Target: RES domain-containing protein, from Bacteria (possibly one domain of a longer protein): MTRVYRILRKRYAKAPFDGEGAYRYGGRWSSRGIRLAYASEHLSLAMIEYSVHLDRDDPPPDLVVATADVPDDVSRVNVSPGSLTASWRQLVVPSAVAPDESNWLLNPDHRDVARIRIHPPEPFMYDARFFA
Starting design, a 74-residue minibinder: MSVRSRARAYYERMVEAQRRGSPKAFGRAMADLVLLYLDRGLKKKAEYIGSLAERLREKIPRVYRYFRRKVYPQ

The two are predicted to dock like this:
């Protein structure tokens, strides 16, 4: 069992791993029209990844951290950055994508997604002393 | 202790450092993680963490400065 983390705005908390943002706008790992939920094996990685969206003068007051447990025997594919194209739709996920095993791409449309245990998201806040 | 277990400890130190409001502790743990990967020949993992640190340079510069000081001591 691997626990993964994702930081997001509260408005997305009901379906934190549905890949809707990547589907609508594309993302670091995929073009528009591909559903992917990016997640990290460590909360600190999730914090670092999310920090690119922060406004130091007006940090969001409504962040949450979502967690999910992924069974070890769920189908996985290791993919290279930039290889998530039209062929991605043929891959069975959830999977670890980056060169280290700490980064995950979850395919919410995979038949085994029901085996991923998603916990209720919890309030999260960056400590204000980090922005001083 | 395995690389995975040691790396997990550094990742958890970063969480604790954020909870305490210590950019110094966060940056140093992040540096320790890079140095661990380099020591074990895991160049791609070290480069990944280093790229994340560069993104912090603009957003959370105190973390970046403590990270860099430990990775590249002078």
């Amino acid at each position: 069992m691997t626990r993964v983390y994702r930081i997001l705005r509260k408005r997305y908390a009901k379906a934190p791993f549905d890949g809707e943002g990547a589907y609508r706008y594309g993302g670091r790992w995929s073009s528009r029209g591909i559903r992917l939920a990016y997640a990290s094996e460590h909360l600190s990685l999730a914090m670092i990844e999310y920090s690119v969206h922060l406004d130091r003068d007006d940090p969001p007051p409504d962040l949450v951290v979502a967690t999910a447990d992924v069974p070890d025997d769920v189908s996985r594919v290791n993919v290279s950055p930039g290889s998530l194209t039209a062929s991605w739709r043929q891959l069975v996920v959830p999977s670890a994508v980056a060169p280290d095993e700490s980064n995950w791409l979850l395919n919410p449309d995979h038949r085994d997604v029901a085996r991923i245990r998603i916990h209720p998201p919890e309030p999260f806040m960056y400590d204000a002393r980090f922005f001083a | 202790m395995s690389v995975r277990s040691r790396a997990r400890a550094y990742y958890e130190r970063m969480v604790e450092a954020q909870r305490r409001g210590s950019p110094k502790a966060f940056g140093r743990a992040m540096a320790d993680l890079v140095l661990l990967y380099l020591d074990r020949g895991l160049k791609k993992k070290a480069e990944y963490i280093g790229s994340l640190a560069e993104r912090l340079r603009e957003k959370i510069p105190r973390v970046y400065r403590y990270f860099r000081r430990k990775v590249y001591p002078q």

Every structure and every effect described here was computed, not measured, so treat them all as likely but unverified predictions of a structural model.

### Mutant 1: I49T and I60R

Two edits to the starting design, I49T and I60R, were together predicted to impair binding. I49, in the binder's helix 3, had only grazed the target's L45, while I60, in the loop after that helix, packed against the target's F130. The new side chains had no reliable placement in the model. A likely reason is that both edits replaced a greasy side chain with a polar or charged one, though the pair can't be separated. The starting design remained the working design.

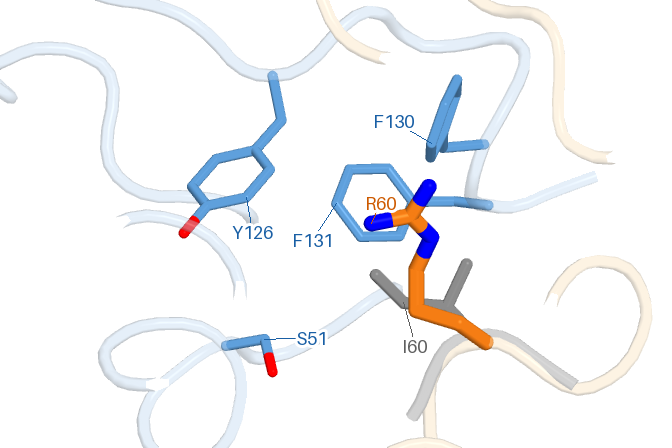
Close-up of I60R laid onto the earlier design's pose, with the old side chain in gray, the new one in orange and the target's S51, Y126, F130 and F131 in blue. Dashes in these pictures mark polar contacts in a single prediction; the text goes by what most predictions agree on, which may be fewer bonds.

### Mutant 2: Q18P

With Q18P, computed binding went down. Q18 sits in the binder's helix 1, where it lay against the target's M47, Y126 and F130 and its side chain hydrogen-bonded to the backbone of the target's M125. The model could not place P18 with confidence. Proline tends to disrupt a helix when it falls inside one, which probably hurt here, on top of the lost glutamine contacts. Q18 stayed.

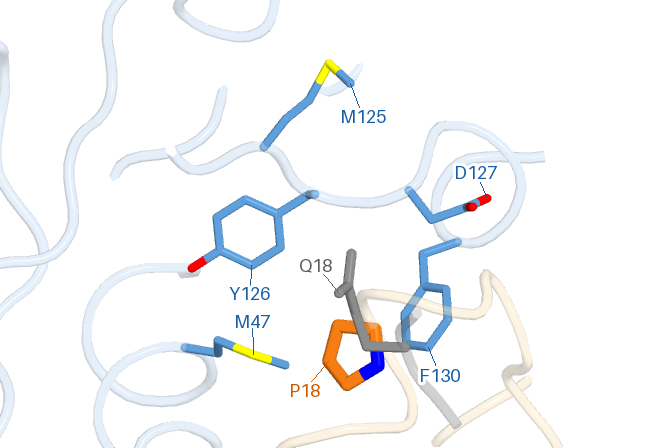
Close-up of Q18P laid onto the earlier design's pose, with the target's M47, M125, Y126, D127 and F130.

### Mutant 3: E58Q

The edit E58Q was predicted to impair binding. E58, in the binder's helix 3, came only marginally near the target's R56, and the pose of Q58 was too uncertain to compare. Glutamine is close to glutamate in size but carries no negative charge, so a weaker attraction to the positive R56 may have contributed. With so slight a contact to begin with, that is a tentative reading. E58 was kept.

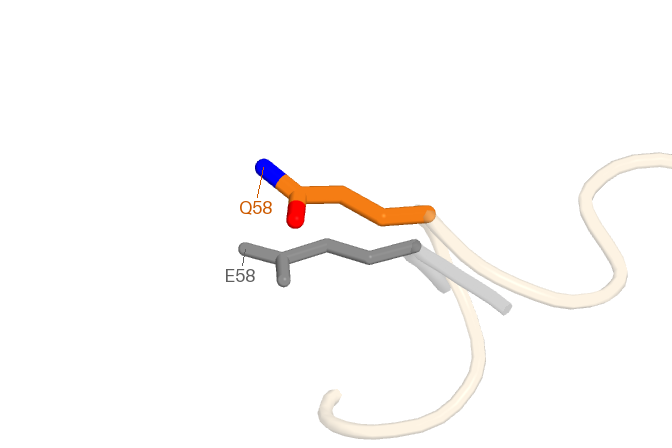
Close-up of E58Q, with no target residue near enough to be drawn.

### Mutant 4: Q18F and K44R

Q18F and K44R, made together, were predicted to improve binding. In helix 1, F18 kept the packing on the target's M47, Y126 and F130 and added F124, while giving up the glutamine's hydrogen bond to the backbone of M125. In helix 3, K44 had only brushed the target's P99, and R44 held no lasting contact. Elsewhere, the binder's R8 gained a salt bridge with the target's E41, K59 reached S51 and I60 reached Y126, while the backbone hydrogen bond from R20 to R129 was lost. An aromatic ring probably suits this greasy patch, but the pair was never split, so F18 can't be given sole credit. Both edits were carried forward in the new working design.

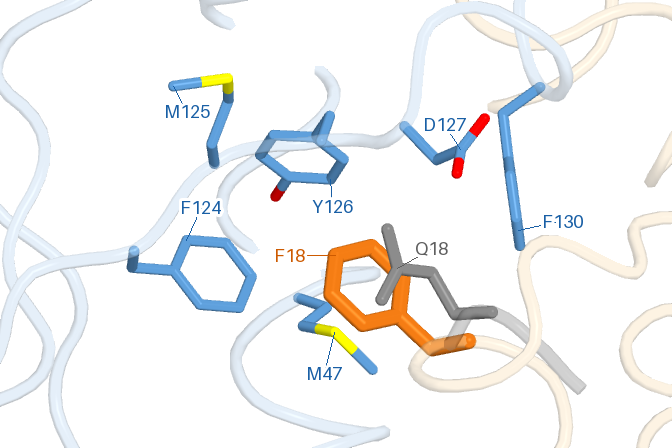
Close-up of Q18F, with the target's M47, F124, M125, Y126, D127 and F130.

### Mutant 5: V63A

Trimming a side chain with V63A made the modelled interface deteriorate. V63, in the binder's helix 4, packed on the target's F130; A63 held no steady contact with the target, and the neighbouring I60 also lost its packing on Y126. Alanine is smaller than valine and probably left F130 less well covered. The working design kept V63.

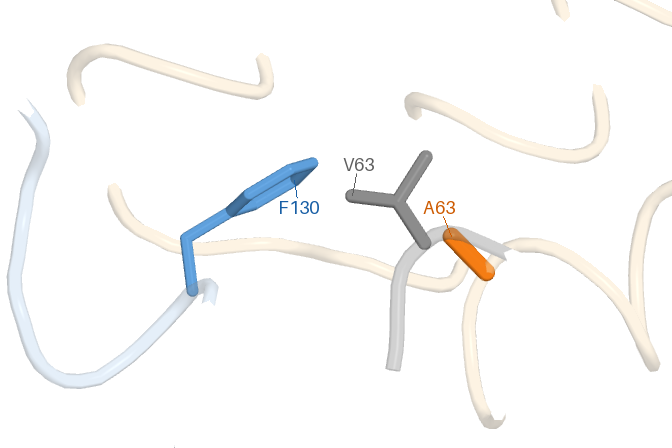
Close-up of V63A, with the target's F130.

### Mutant 6: Y48A and K59L

The pair Y48A and K59L was predicted to impair binding severely. Both residues lie in the binder's helix 3. Y48 had hydrogen-bonded to the target's E49 and N103. K59 had packed on S51 and V52, with its side chain hydrogen-bonded to the backbone of L54. Neither replacement could be placed reliably, but neither alanine nor leucine has a side chain able to form hydrogen bonds, which probably explains much of the loss. How it divides between the two positions is unknown. Both edits were dropped.

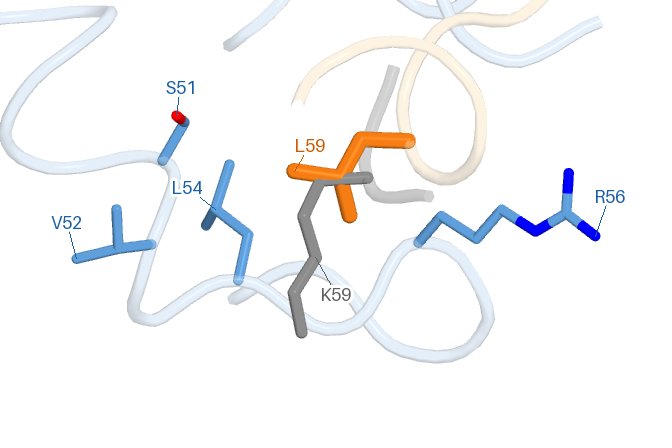
Close-up of K59L, with the target's S51, V52, L54 and R56.

### Mutant 7: I60Y

Computed binding went down sharply with I60Y. In the working design, I60 packed on the target's L54, Y126 and F130. Y60 still met F130 and added S51 and F131, but let go of L54 and Y126. The binder's K59 gained hydrogen bonds to the target's backbone at V52 and, through its own backbone, to R56, yet R8 lost both its salt bridge with E41 and its packing on H42. Tyrosine is bulkier than isoleucine and may have forced the surroundings to shift. I60 was retained.

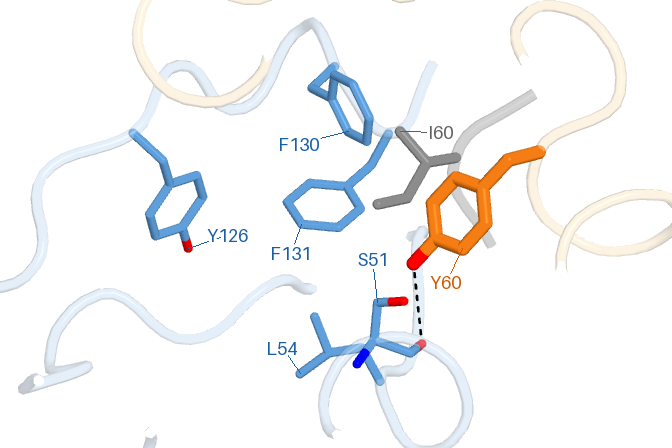
Close-up of I60Y, with the target's S51, L54, Y126, F130 and F131.

### Mutant 8: Y37F

Removing a single hydroxyl with Y37F was predicted to impair binding. Y37, in the binder's helix 2, had no lasting contact with the target, and neither did F37. Other contacts moved both ways: the backbone of R20 regained its hydrogen bond to the target's R129, while R8 lost its packing on H42. These changes don't clearly account for the result. Y37 stayed in the working design.

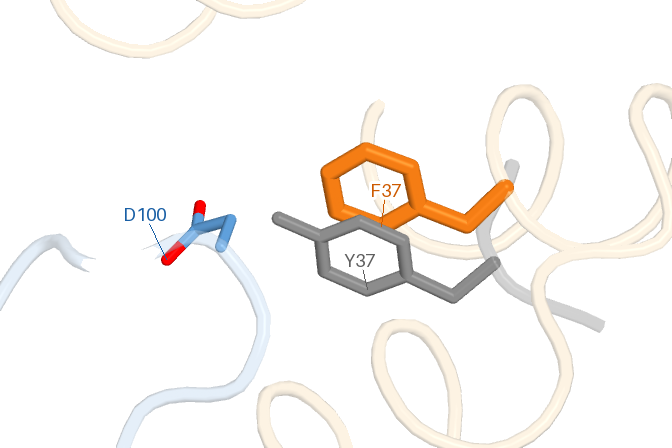
Close-up of Y37F, with the target's D100.

### Mutant 9: F18H and P23W

F18H and P23W together made the modelled interface deteriorate badly. F18 had packed on the target's M47, F124, Y126 and F130, and P23, at the binder's helix 2, on F130 as well. Neither H18 nor W23 had a dependable pose. Histidine is more polar than phenylalanine, a probable drawback among such greasy neighbours, while tryptophan is far larger than proline. The two effects can't be told apart, and the working design kept F18 and P23.

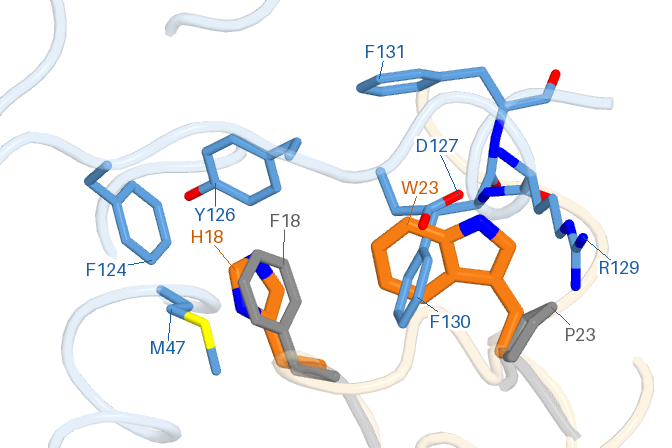
Close-up of F18H and P23W laid onto the earlier design's pose, with the target's M47, F124, Y126, D127, R129, F130 and F131.

### Mutant 10: S22Y

S22Y, in the loop between the binder's helices 1 and 2, was predicted to impair binding. S22 had only skimmed the target's F130, and the much larger Y22 did no more. Meanwhile, K59 lost its packing on S51, I60 its packing on Y126, and R62 a side-chain hydrogen bond to the backbone of R129. The added bulk may have disturbed the fit without earning a contact of its own. S22 remained.

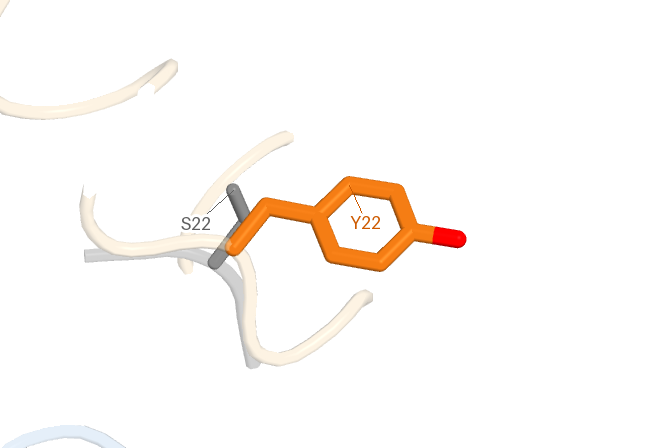
Close-up of S22Y, with no target residue near enough to be drawn.

### Mutant 11: I60L

I60L was predicted to improve binding. I60 had packed on the target's L54, Y126 and F130, whereas L60 settled on F130 and F131. The binder's Y48 also came to pack on E101, and the backbone of E58 hydrogen-bonded to R56. Leucine is as greasy as isoleucine but shaped differently, and that shape probably suits the phenylalanine pair better. L60 joined F18 and R44 in the working design.

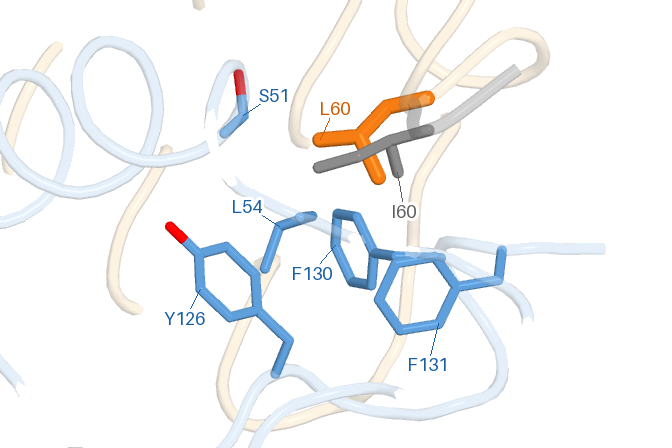
Close-up of I60L, with the target's S51, L54, Y126, F130 and F131.

### Mutant 12: F26I

With F26I, computed binding fell steeply. F26, in the binder's helix 2, packed on the target's I48 and F130, and the model gave no trustworthy position for I26. Isoleucine is greasy too, so greasiness alone was evidently not enough; the missing aromatic ring is the likelier cause. F26 was kept.

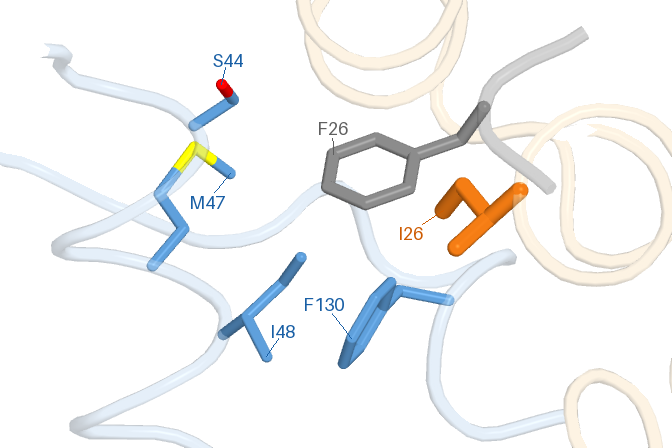
Close-up of F26I, with the target's S44, M47, I48 and F130.

### Mutant 13: V15L and F18M

V15L and F18M, both in the binder's helix 1, left computed binding about the same. L15 kept the target's L43 but lost S44, and M18 kept M47 and F130 while losing F124, M125 and Y126. M14 lost its packing on S44, and the backbone of R20 gained a hydrogen bond to R129. Methionine is also greasy, which may be why so little changed, though the two edits could have offset each other. Neither was adopted.

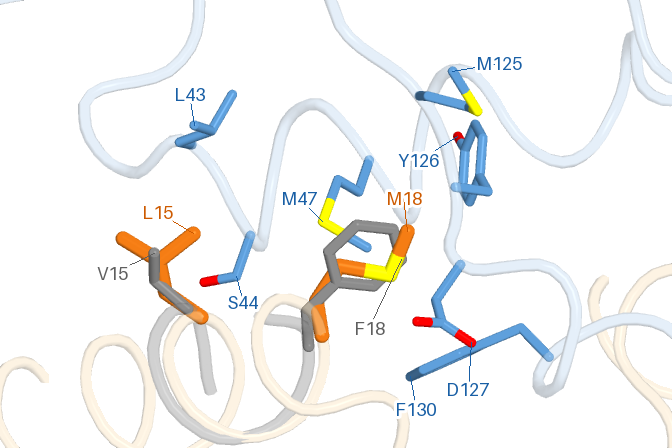
Close-up of F18M and V15L, with the target's L43, S44, M47, M125, Y126, D127 and F130.

### Mutant 14: Y11M

Y11M was predicted to impair binding severely. Y11, in the binder's helix 1, packed on the target's H42 and E101, hydrogen-bonded to E101, and made a backbone hydrogen bond to S44. M11 packed on H42 and L45 but kept none of those hydrogen bonds. Methionine lacks both the ring and the hydroxyl of tyrosine, a probable reason for the drop. Y11 stayed.

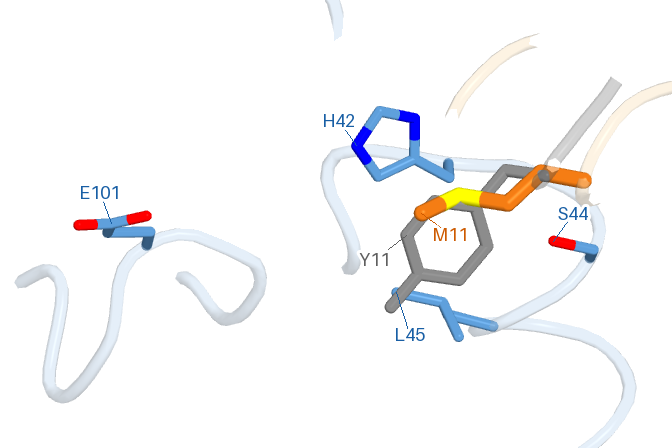
Close-up of Y11M, with the target's H42, S44, L45 and E101.

### Mutant 15: R20W

R20W left the modelled interface about as good as before. Near the end of the binder's helix 1, R20 had only a marginal contact with the target's R129, and W20 had the same. Even a change from a charged side chain to a large aromatic one mattered little, presumably because this side chain does little at the interface. The working design kept R20.

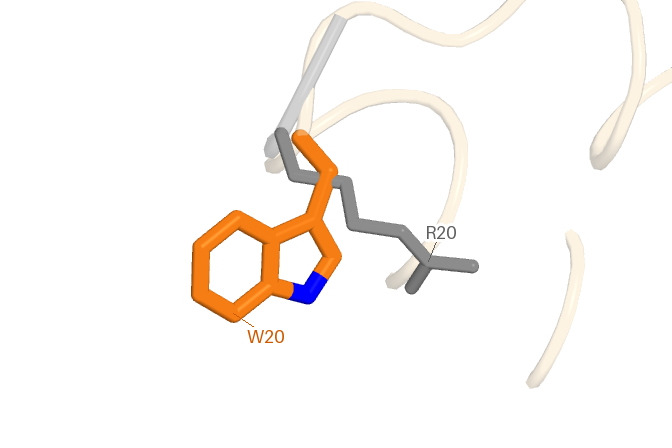
Close-up of R20W, with no target residue near enough to be drawn.

### Mutant 16: Y11K

At position 11 again, Y11K made computed binding go down sharply. K11 packed on the target's H42 and hydrogen-bonded to it, but the links to S44 and E101 were gone, as was the salt bridge between the binder's R4 and E41. New contacts elsewhere, including F18 on F131 and Y48 on N103, did not make up for this. Lysine, like methionine, has no aromatic ring, which may be the shared weakness. Y11 was retained.

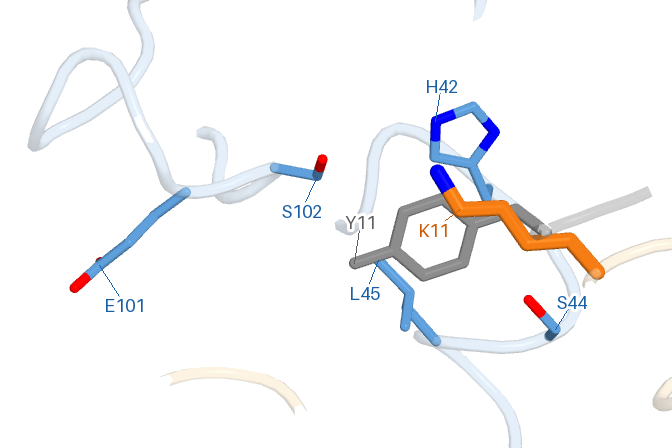
Close-up of Y11K, with the target's H42, S44, L45, E101 and S102.

### Mutant 17: F26Y

F26Y was predicted to impair binding severely. On contacts alone this is surprising: Y26 still packed on the target's I48 and F130, added M47, and gained a side-chain hydrogen bond to the backbone of S44. One possible reason is that the polar hydroxyl is costly among greasy neighbours, but the contacts don't settle it. The working design kept F26.

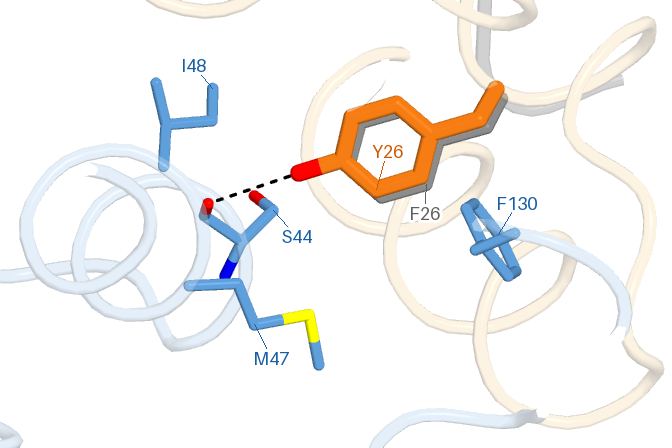
Close-up of F26Y, with the target's S44, M47, I48 and F130.

### Mutant 18: R20Y and L56Q

The pair R20Y and L56Q made the modelled interface deteriorate badly. Y20 grazed the target's R129 much as R20 had. In the binder's helix 3, Q56 still packed on I48 and gained a hydrogen bond to S51, while R8 lost its packing on H42. Placing a polar glutamine against greasy I48 is a plausible cause, though the edits were not tested apart. Both were dropped.

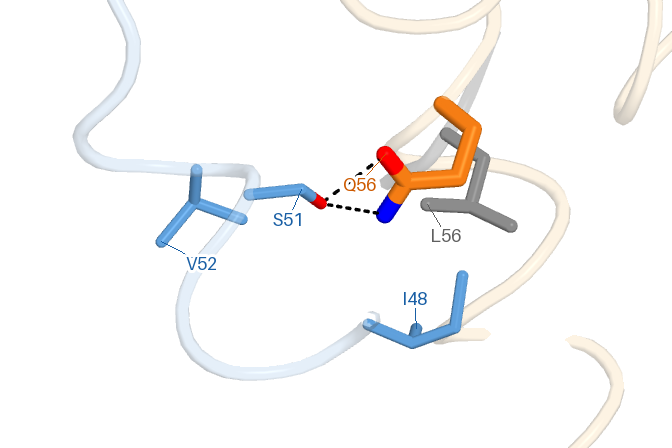
Close-up of L56Q, with the target's I48, S51 and V52.

### Mutant 19: M1S

M1S, at the very start of the binder's chain, was predicted to improve binding. Neither M1 nor S1 had a steady contact with the target, so the interface offers no explanation for the gain. S1 was carried forward.

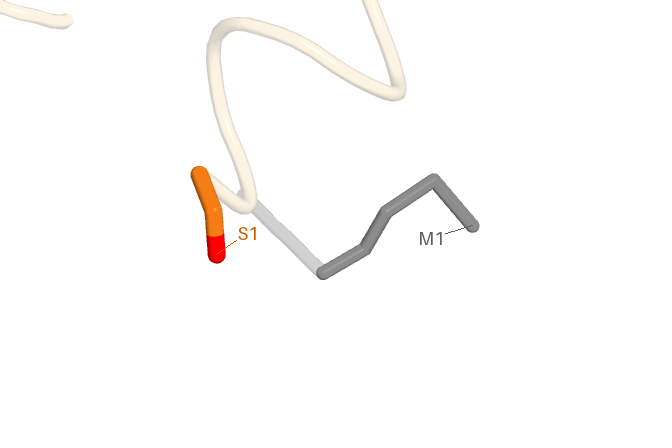
Close-up of M1S, the old binder laid onto the new pose, with no target residue near enough to be drawn.

### The overall best

Mutant 19 was the best design overall, combining M1S, Q18F, K44R and I60L, and its predicted binding was far better than the starting design's.

Final design: SSVRSRARAYYERMVEAFRRGSPKAFGRAMADLVLLYLDRGLKRKAEYIGSLAERLREKLPRVYRYFRRKVYPQ

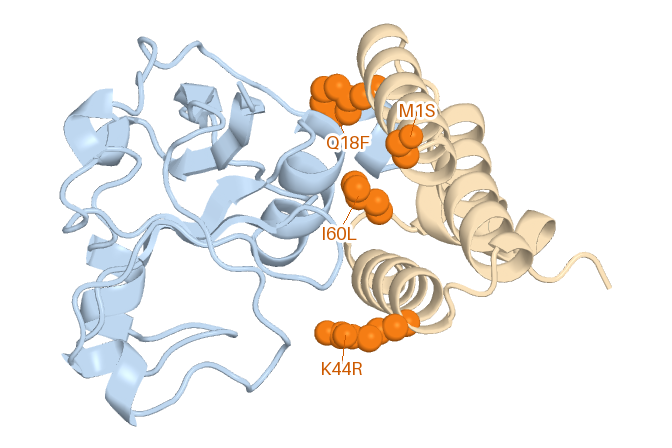
The whole final complex, with the target in pale blue, the binder in pale orange and the side chains that differ from the start as orange spheres.

### What this target wants from a binder

The predictions favor a greasy surface built around the target's F130, with polar contacts at its edges. Binder positions 18, 23, 26, 60 and 63 all pack on F130. Position 26 needs phenylalanine: both isoleucine and tyrosine were predicted to be much worse. Position 60 favors leucine over isoleucine, while tyrosine did badly and arginine failed alongside another edit. Position 63 needs more bulk than alanine. Position 18 appears to suit phenylalanine, with methionine perhaps tolerable, but both were tested only in pairs; proline there was unfavorable.

Near the target's H42 and S44, position 11 calls for tyrosine, since neither methionine nor lysine could replace it. Y48 and K59 supply hydrogen bonds that seem worth keeping, although they were only removed together. L56, facing I48, is probably best left greasy, with the same caution.

Avoid trading greasy contacts for polar ones at the center, and don't assume that an extra hydrogen bond or more contacts will help: F26Y gained both and still fared much worse. Positions with little or no contact can't be ignored either, as Y37F, S22Y and M1S all shifted the prediction, whereas R20W hardly did.